# Fitting a minibinder to a DinB family protein

A surface that mixes charged and oily groups poses an awkward problem: a binder has to cover the nonpolar parts without stranding the nearby charges away from water. The site on this DinB family protein from Pseudonocardiaceae was such a surface, with arginines and acidic residues set among leucines and aromatic rings, across both helices and loop.

Target sequence: MTPDTPGDTSSPTSPEPVTPGRLREVVEDLKTDALDAPEALKRVWSGLCLARLLGLRLAGTDPTWQQRRLNAESVEHQLAHDLGTSATFADTALTFPDGPTPDPLAADEVDDAVAALVEFSGTARQRMLAVAPRATQWHDERVLRHDSLVIRQLGAAWLGERGSYRLETR

The starting design, an 80-residue minibinder: MERFPRRLVSAETVEEAFIVVAFVMPLTEEEYQELKRIYEERVGDPEEFGRRLRRFLLAAAEVGSVSAFTVEELLAYLRA

All structures and binding changes described here were computed, and none was measured. Each variant was made from the best design so far, called the working design, and every substitution was in the binder.

## The first two helices and the adjoining loop

The Glu16→Leu + Val20→Leu variant was built from the starting design and was predicted to be a far weaker binder. On the binder's first helix, Glu16 had rested against target Leu149 and formed a salt bridge with Arg152, while Val20 had grazed target His146 and Leu149. The variant could not be placed reliably on the target. A lost charge pair or crowding at position 20 could have been responsible.

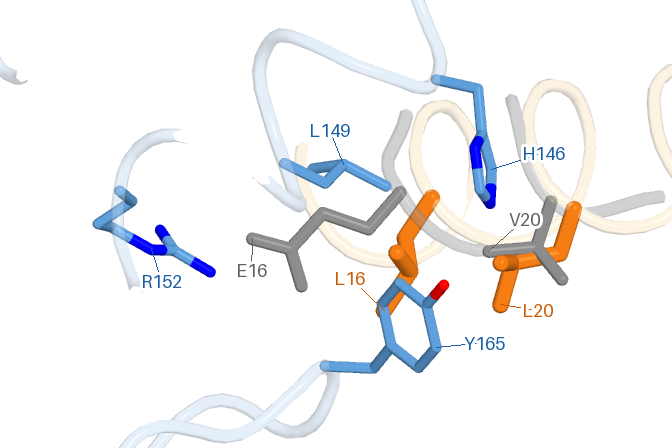
Glu16→Leu + Val20→Leu, with old side chains in gray, new ones in orange, and target His146, Leu149, Arg152 and Tyr165 in blue. Throughout, dashed lines are the polar contacts of just the one model drawn; the text goes by what most predictions agree on, which may be fewer bonds.

Relative to the working design, Val9→Tyr + Glu15→Ile gave a poorer predicted binder. Val9, in the binder's N-terminal loop, had shared a backbone hydrogen bond with target Arg166. Tyr9 found no lasting partner, and position 15 had none before or after. The binder shifted and its Leu57 left target Leu167, though neither substitution could be blamed alone.

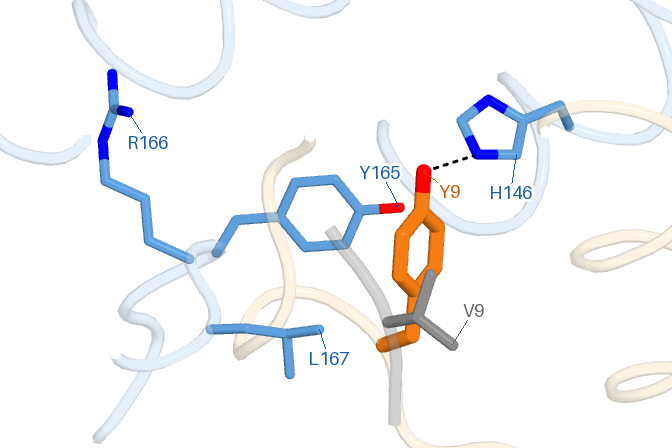
Val9→Tyr, shown with target His146, Tyr165, Arg166 and Leu167.

Against the working design, Tyr32→His lost on predicted binding. From the binder's second helix, Tyr32 had lain against target Trp138, Glu141 and Arg142 and hydrogen-bonded to Glu141. Histidine kept only the Trp138 contact, probably because its smaller ring could not reach across the patch.

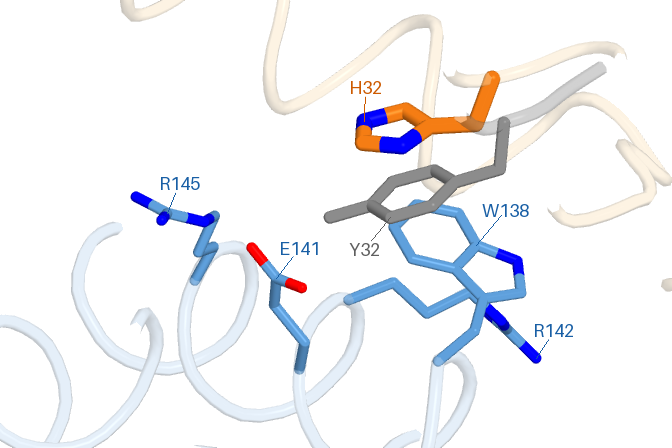
Tyr32→His beside target Trp138, Glu141, Arg142 and Arg145.

The computed change in binding for Tyr32→Met was a large decrease. No dependable bound arrangement emerged, so there were no new contacts to inspect. Flexible methionine has neither a ring nor a hydroxyl, and together with the histidine result this suggested that the patch suited a large, polar aromatic.

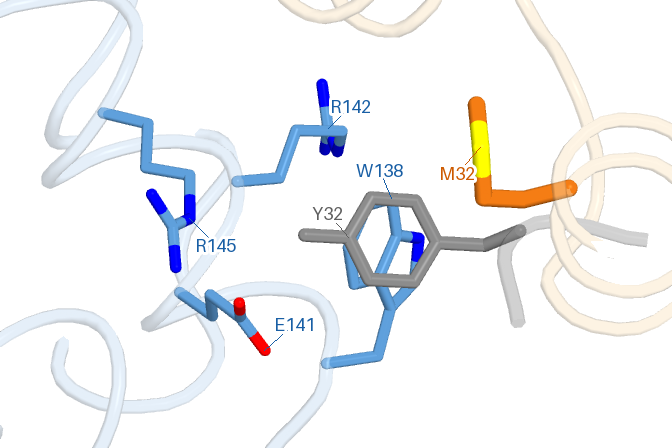
Tyr32→Met beside target Trp138, Glu141, Arg142 and Arg145.

## Around target His146 and Leu149

The Phe4→Tyr + Val24→His variant, also built from the starting design, was modelled as the stronger binder. Neither original residue had held a steady contact. Now Tyr4 leaned on target His77, while His24 lay against target His146 and hydrogen-bonded to it. Both new side chains combine a ring with a polar group, plausibly a good match for histidines, but their contributions were not separated. This became the working design.

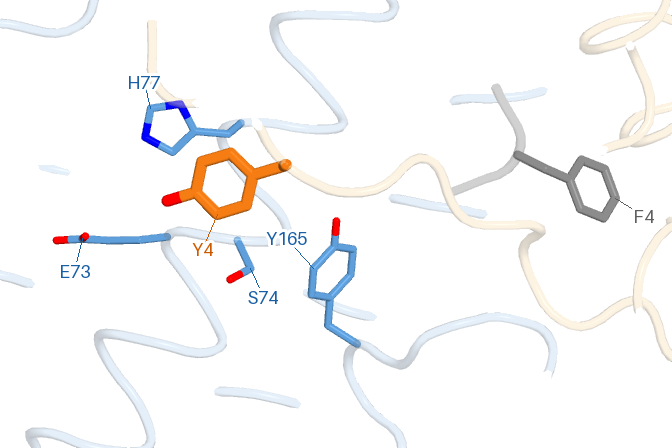
Phe4→Tyr near target Glu73, Ser74, His77 and Tyr165, with the old binder overlaid on the new pose.

Compared with this new working design, Arg7→Ser gave a roughly equivalent predicted binder. Arg7 had only brushed target Gln78 and the loop from Tyr165 to Glu168, and serine made no persistent contact. As the binder moved, its Leu27 met target Trp138 and its Val9 left target Leu149, perhaps an even trade. The substitution was not kept.

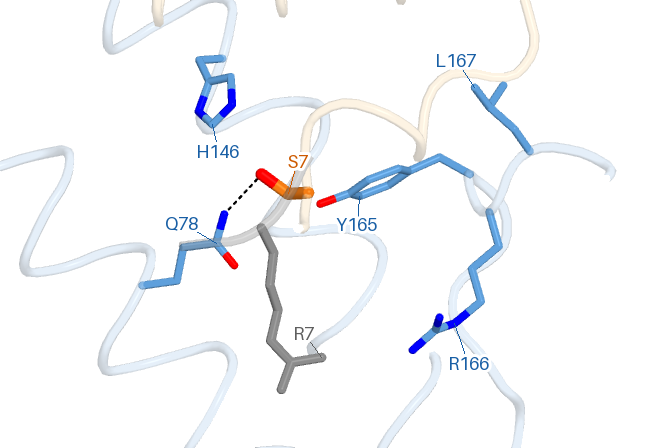
Arg7→Ser, shown with target Gln78, His146, Tyr165, Arg166 and Leu167.

Glu16→Val was predicted to lose to the working design on binding. Valine still touched target Leu149 but could not form the salt bridge to Arg152. The pose changed, costing contacts made by binder Val9, Ala22 and His24. As with the earlier leucine-containing variant, the result suggested that a hydrophobic side chain could not stand in for the carboxylate.

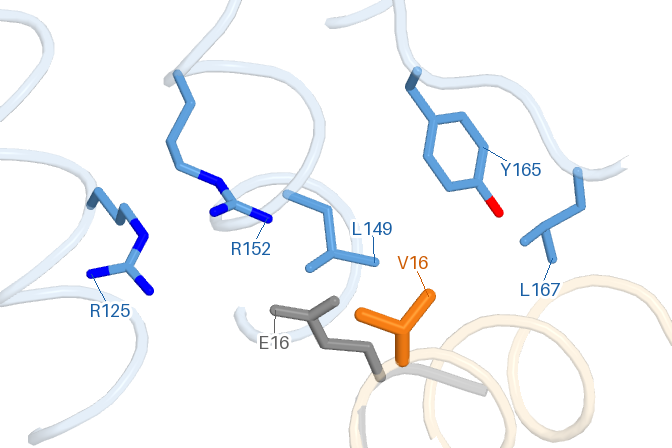
Glu16→Val, shown with target Arg125, Leu149, Arg152, Tyr165 and Leu167.

For Val9→Asp, the predicted change in binding was a large increase. Val9 had nestled against target Leu149 and Val150, whereas Asp9 had no stable target contact, so its own interactions did not explain the gain. The binder settled differently: Arg3 lay against target Tyr165, Tyr4 made a backbone hydrogen bond with that same residue, and Leu27 reached target Trp138, although His24 lost its hydrogen bond to target His146. Aspartate's preference for water may have released the loop to lie in a better position. Asp9 joined Tyr4 and His24 in the working design.

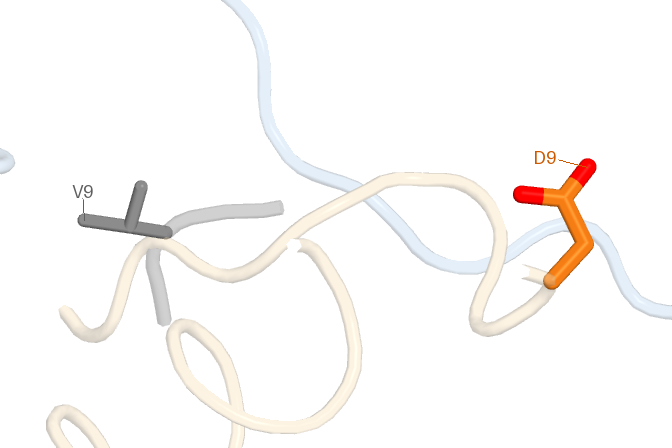
Val9→Asp, with the old binder overlaid on the new pose and no target residue near enough to draw.

## Along the target loop from Tyr165 to Arg170

Built from that design, the Arg54→Thr variant was predicted to be the weaker binder. Arg54 had reached from the binder's third helix to hydrogen-bond with the backbone of target Glu168 and Arg170. Threonine, presumably too short, held no steady contact, and new packing between binder Lys36 and target Glu141 apparently did not compensate.

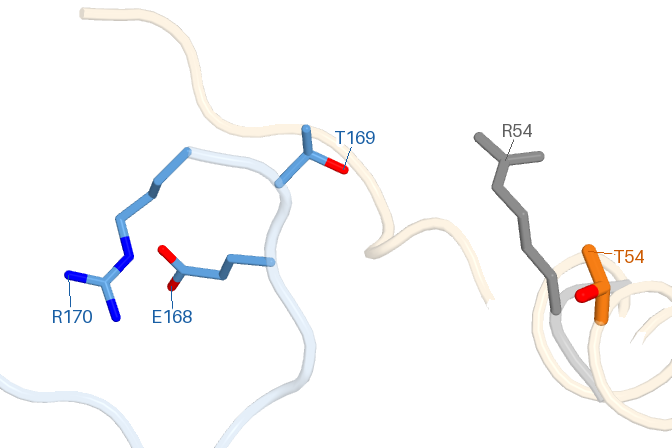
Arg54→Thr beside target Glu168, Thr169 and Arg170.

Relative to the working design, Pro5→Phe made for poorer modelled binding. Pro5 had sat against target Tyr165, while phenylalanine merely skimmed Glu168. Also lost were the hydrogen bonds from binder Tyr4 to target Tyr165 and from binder Arg54 to target Glu168, along with binder Leu58's contact with target Leu167. Proline restricts the backbone, so it may have held the loop in a shape that fitted the target.

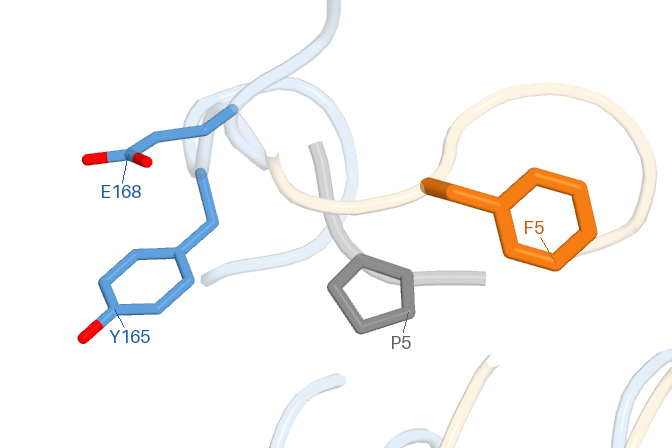
Pro5→Phe beside target Tyr165 and Glu168.

Glu2→Arg + Pro5→Phe fell behind the working design in predicted binding. Position 2 had no regular partner with either side chain, and position 5 lost its hold on target Tyr165. Binder Arg3 and Tyr4 also let go of that tyrosine, resembling the disruption from Pro5→Phe alone.

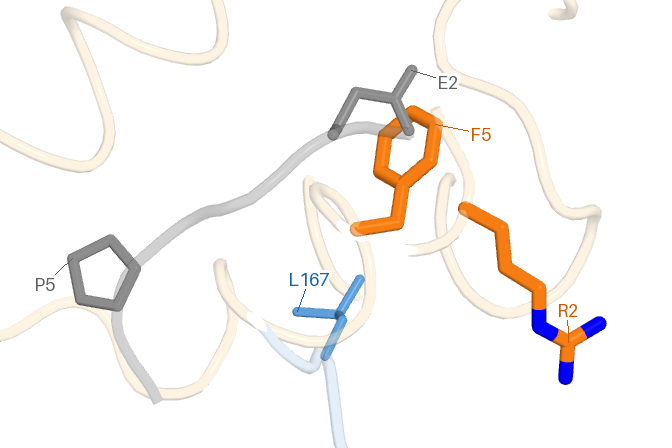
Glu2→Arg + Pro5→Phe and target Leu167, with the old binder overlaid on the new pose.

The computed effect of Pro5→Phe + Glu48→Ala was a decrease in binding. Position 48, on the third helix, made no lasting target contact in either form. Phe5 made none either, and the shifted binder lost its backbone hydrogen bonds to target Tyr165 and Glu168. Losing the proline may have been enough to explain this.

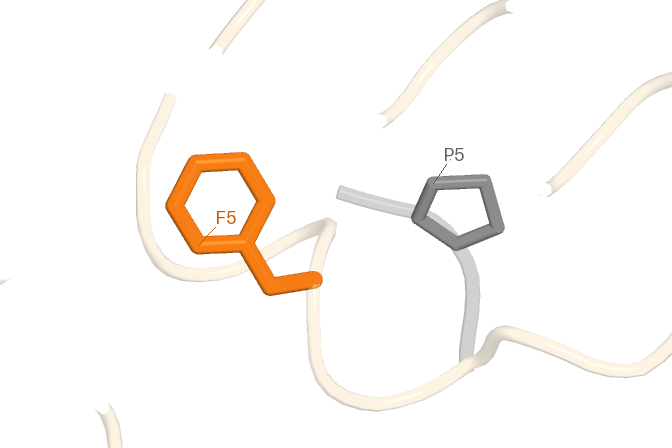
Pro5→Phe, with the old binder overlaid on the new pose and no target residue near enough to draw.

## The helical face and the loop beside it

The Arg6→Ser + Phe23→Ser variant was expected to bind far more weakly than the working design. Phe23 had fitted among target Asp82, Arg142, Val143 and His146, but the small serine touched only His146. Arg6 had lain along target Arg166 and paired backbones with Glu168, and Ser6 did neither. The binder moved, and its new contacts, Phe18 with target Arg145 and a Tyr32 hydrogen bond to target Glu141, seemingly could not offset damage in both regions.

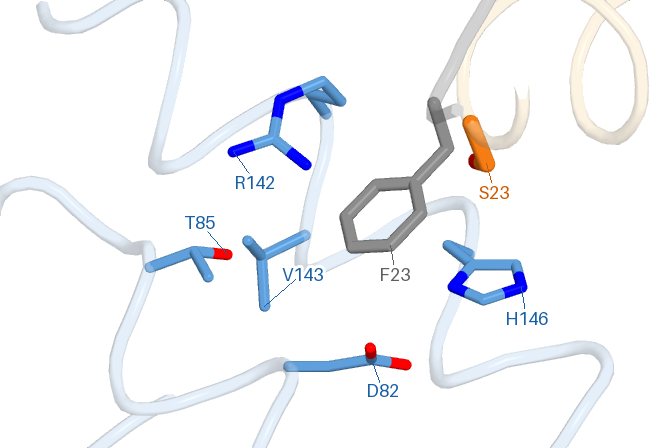
Phe23→Ser among target Asp82, Thr85, Arg142, Val143 and His146.

Relative to the working design, Glu2→Arg + Arg7→Ser produced a far poorer predicted binder. Position 2 remained unengaged, but Arg7 had by now acquired a salt bridge with target Glu168. Ser7 instead hydrogen-bonded to target His146, in a changed pose that paired binder Glu16 with target Arg125 but broke the backbone bonds between the loops. A substitution tolerated earlier may have become costly once the loop had moved.

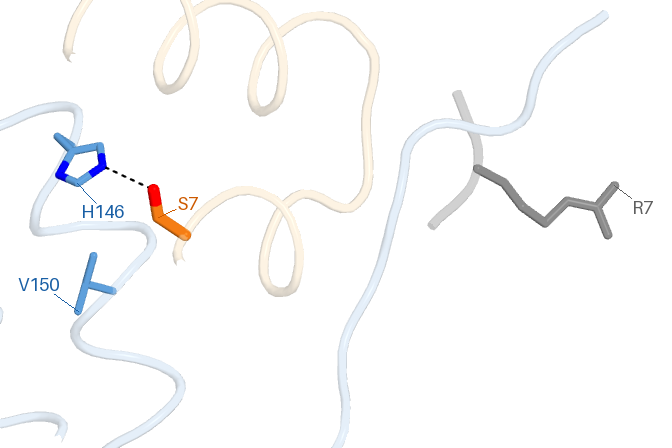
Arg7→Ser near target His146 and Val150, with the old binder overlaid on the new pose.

Against the working design, Pro5→Phe + Ala22→Met lost on modelled binding. The backbone of Ala22 had hydrogen-bonded to target Arg142, which the bulkier methionine only grazed. Phe5 again lacked a steady partner, the pose changed, and the backbone bonds between the loops disappeared. Since Pro5→Phe was unfavorable alone, methionine's share was unclear.

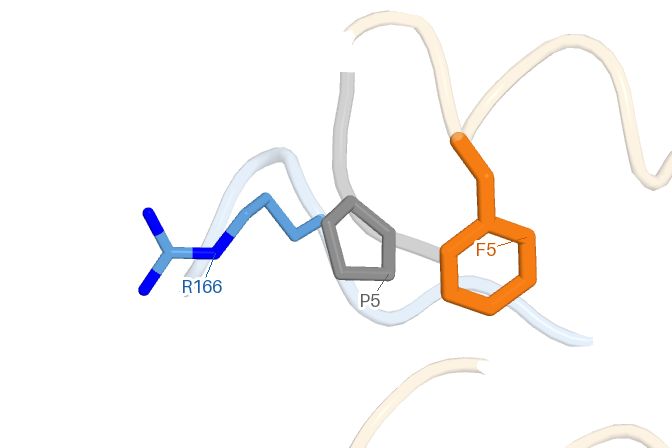
Pro5→Phe and target Arg166, with the old binder overlaid on the new pose.

For Gln33→Glu, predicted binding went down. Neutral Gln33, on the second helix, had lightly touched target Trp138, whereas glutamate put a negative charge near target Glu141. Repulsion plausibly drove the accompanying shift, which added some contacts along the helices but removed backbone hydrogen bonds made by binder Tyr4, Arg6 and Ala22.

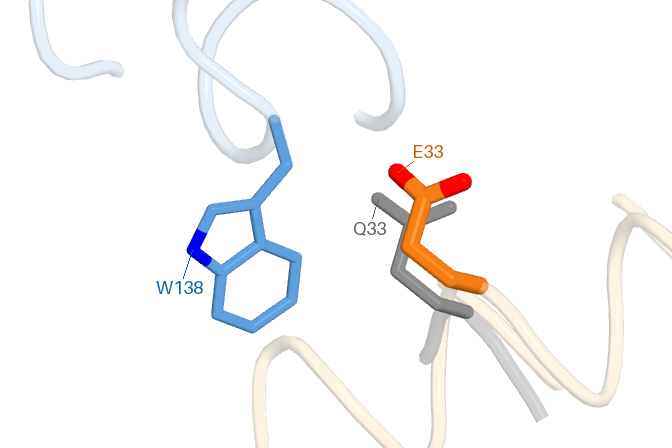
Gln33→Glu beside target Trp138.

The Glu2→Arg variant was computed to be a weaker binder than the working design. Neither side chain engaged the target steadily, and the only loss was binder Arg3's contact with target Tyr165, so the contacts explained little. The drop was smaller than with Glu2→Arg + Arg7→Ser, supporting a role for Arg7.

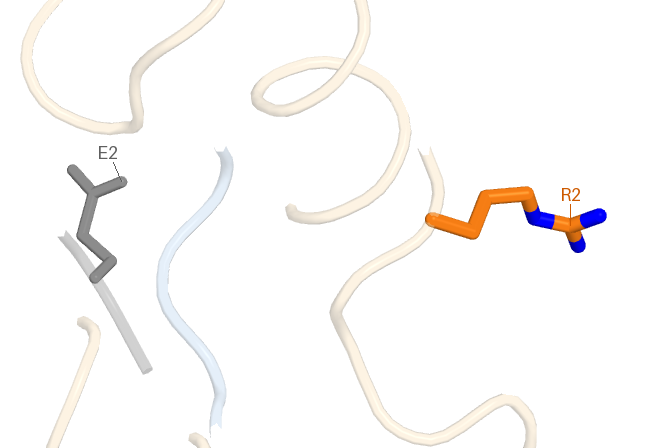
Glu2→Arg, with the old binder overlaid on the new pose and no target residue near enough to draw.

## The whole interface

The best design carried Phe4→Tyr + Val9→Asp + Val24→His. It was predicted to bind far better than the starting design, and its interface was modelled with confidence.

Final sequence: MERYPRRLDSAETVEEAFIVVAFHMPLTEEEYQELKRIYEERVGDPEEFGRRLRRFLLAAAEVGSVSAFTVEELLAYLRA

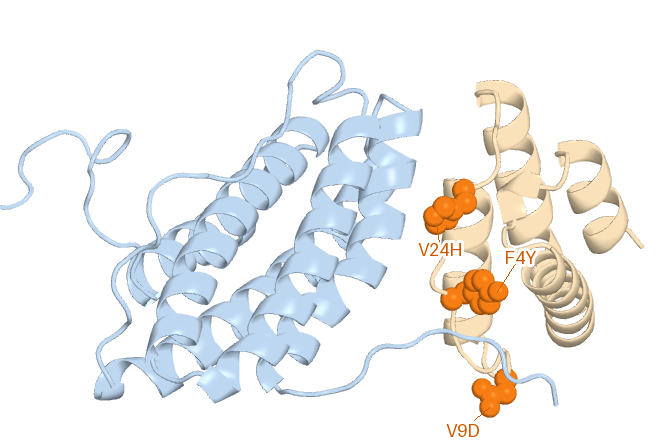
The final complex, with the target in pale blue, the binder in pale orange and side chains that differ from the start as orange spheres.

On the target's helices, the predictions favored large aromatics at binder positions 23 and 32: phenylalanine near target Arg142 and His146, and tyrosine against target Trp138. They also favored an acid at position 16, facing target Arg152. Binder Ile19 and Leu27 added packing and Lys36 paired with target Glu141, though none of these was varied. Binder Tyr4 and His24 were favored as a pair.

Along the target's loop, the predictions favored backbone pairing through binder positions 4 and 6, with proline between them, arginines at 7 and 54 to engage target Glu168, and aspartate over valine at 9. They argued against a hydrophobic residue at 16, smaller side chains at 32 or 54, phenylalanine at 5, arginine at 2, and an acid at 33 beside target Glu141.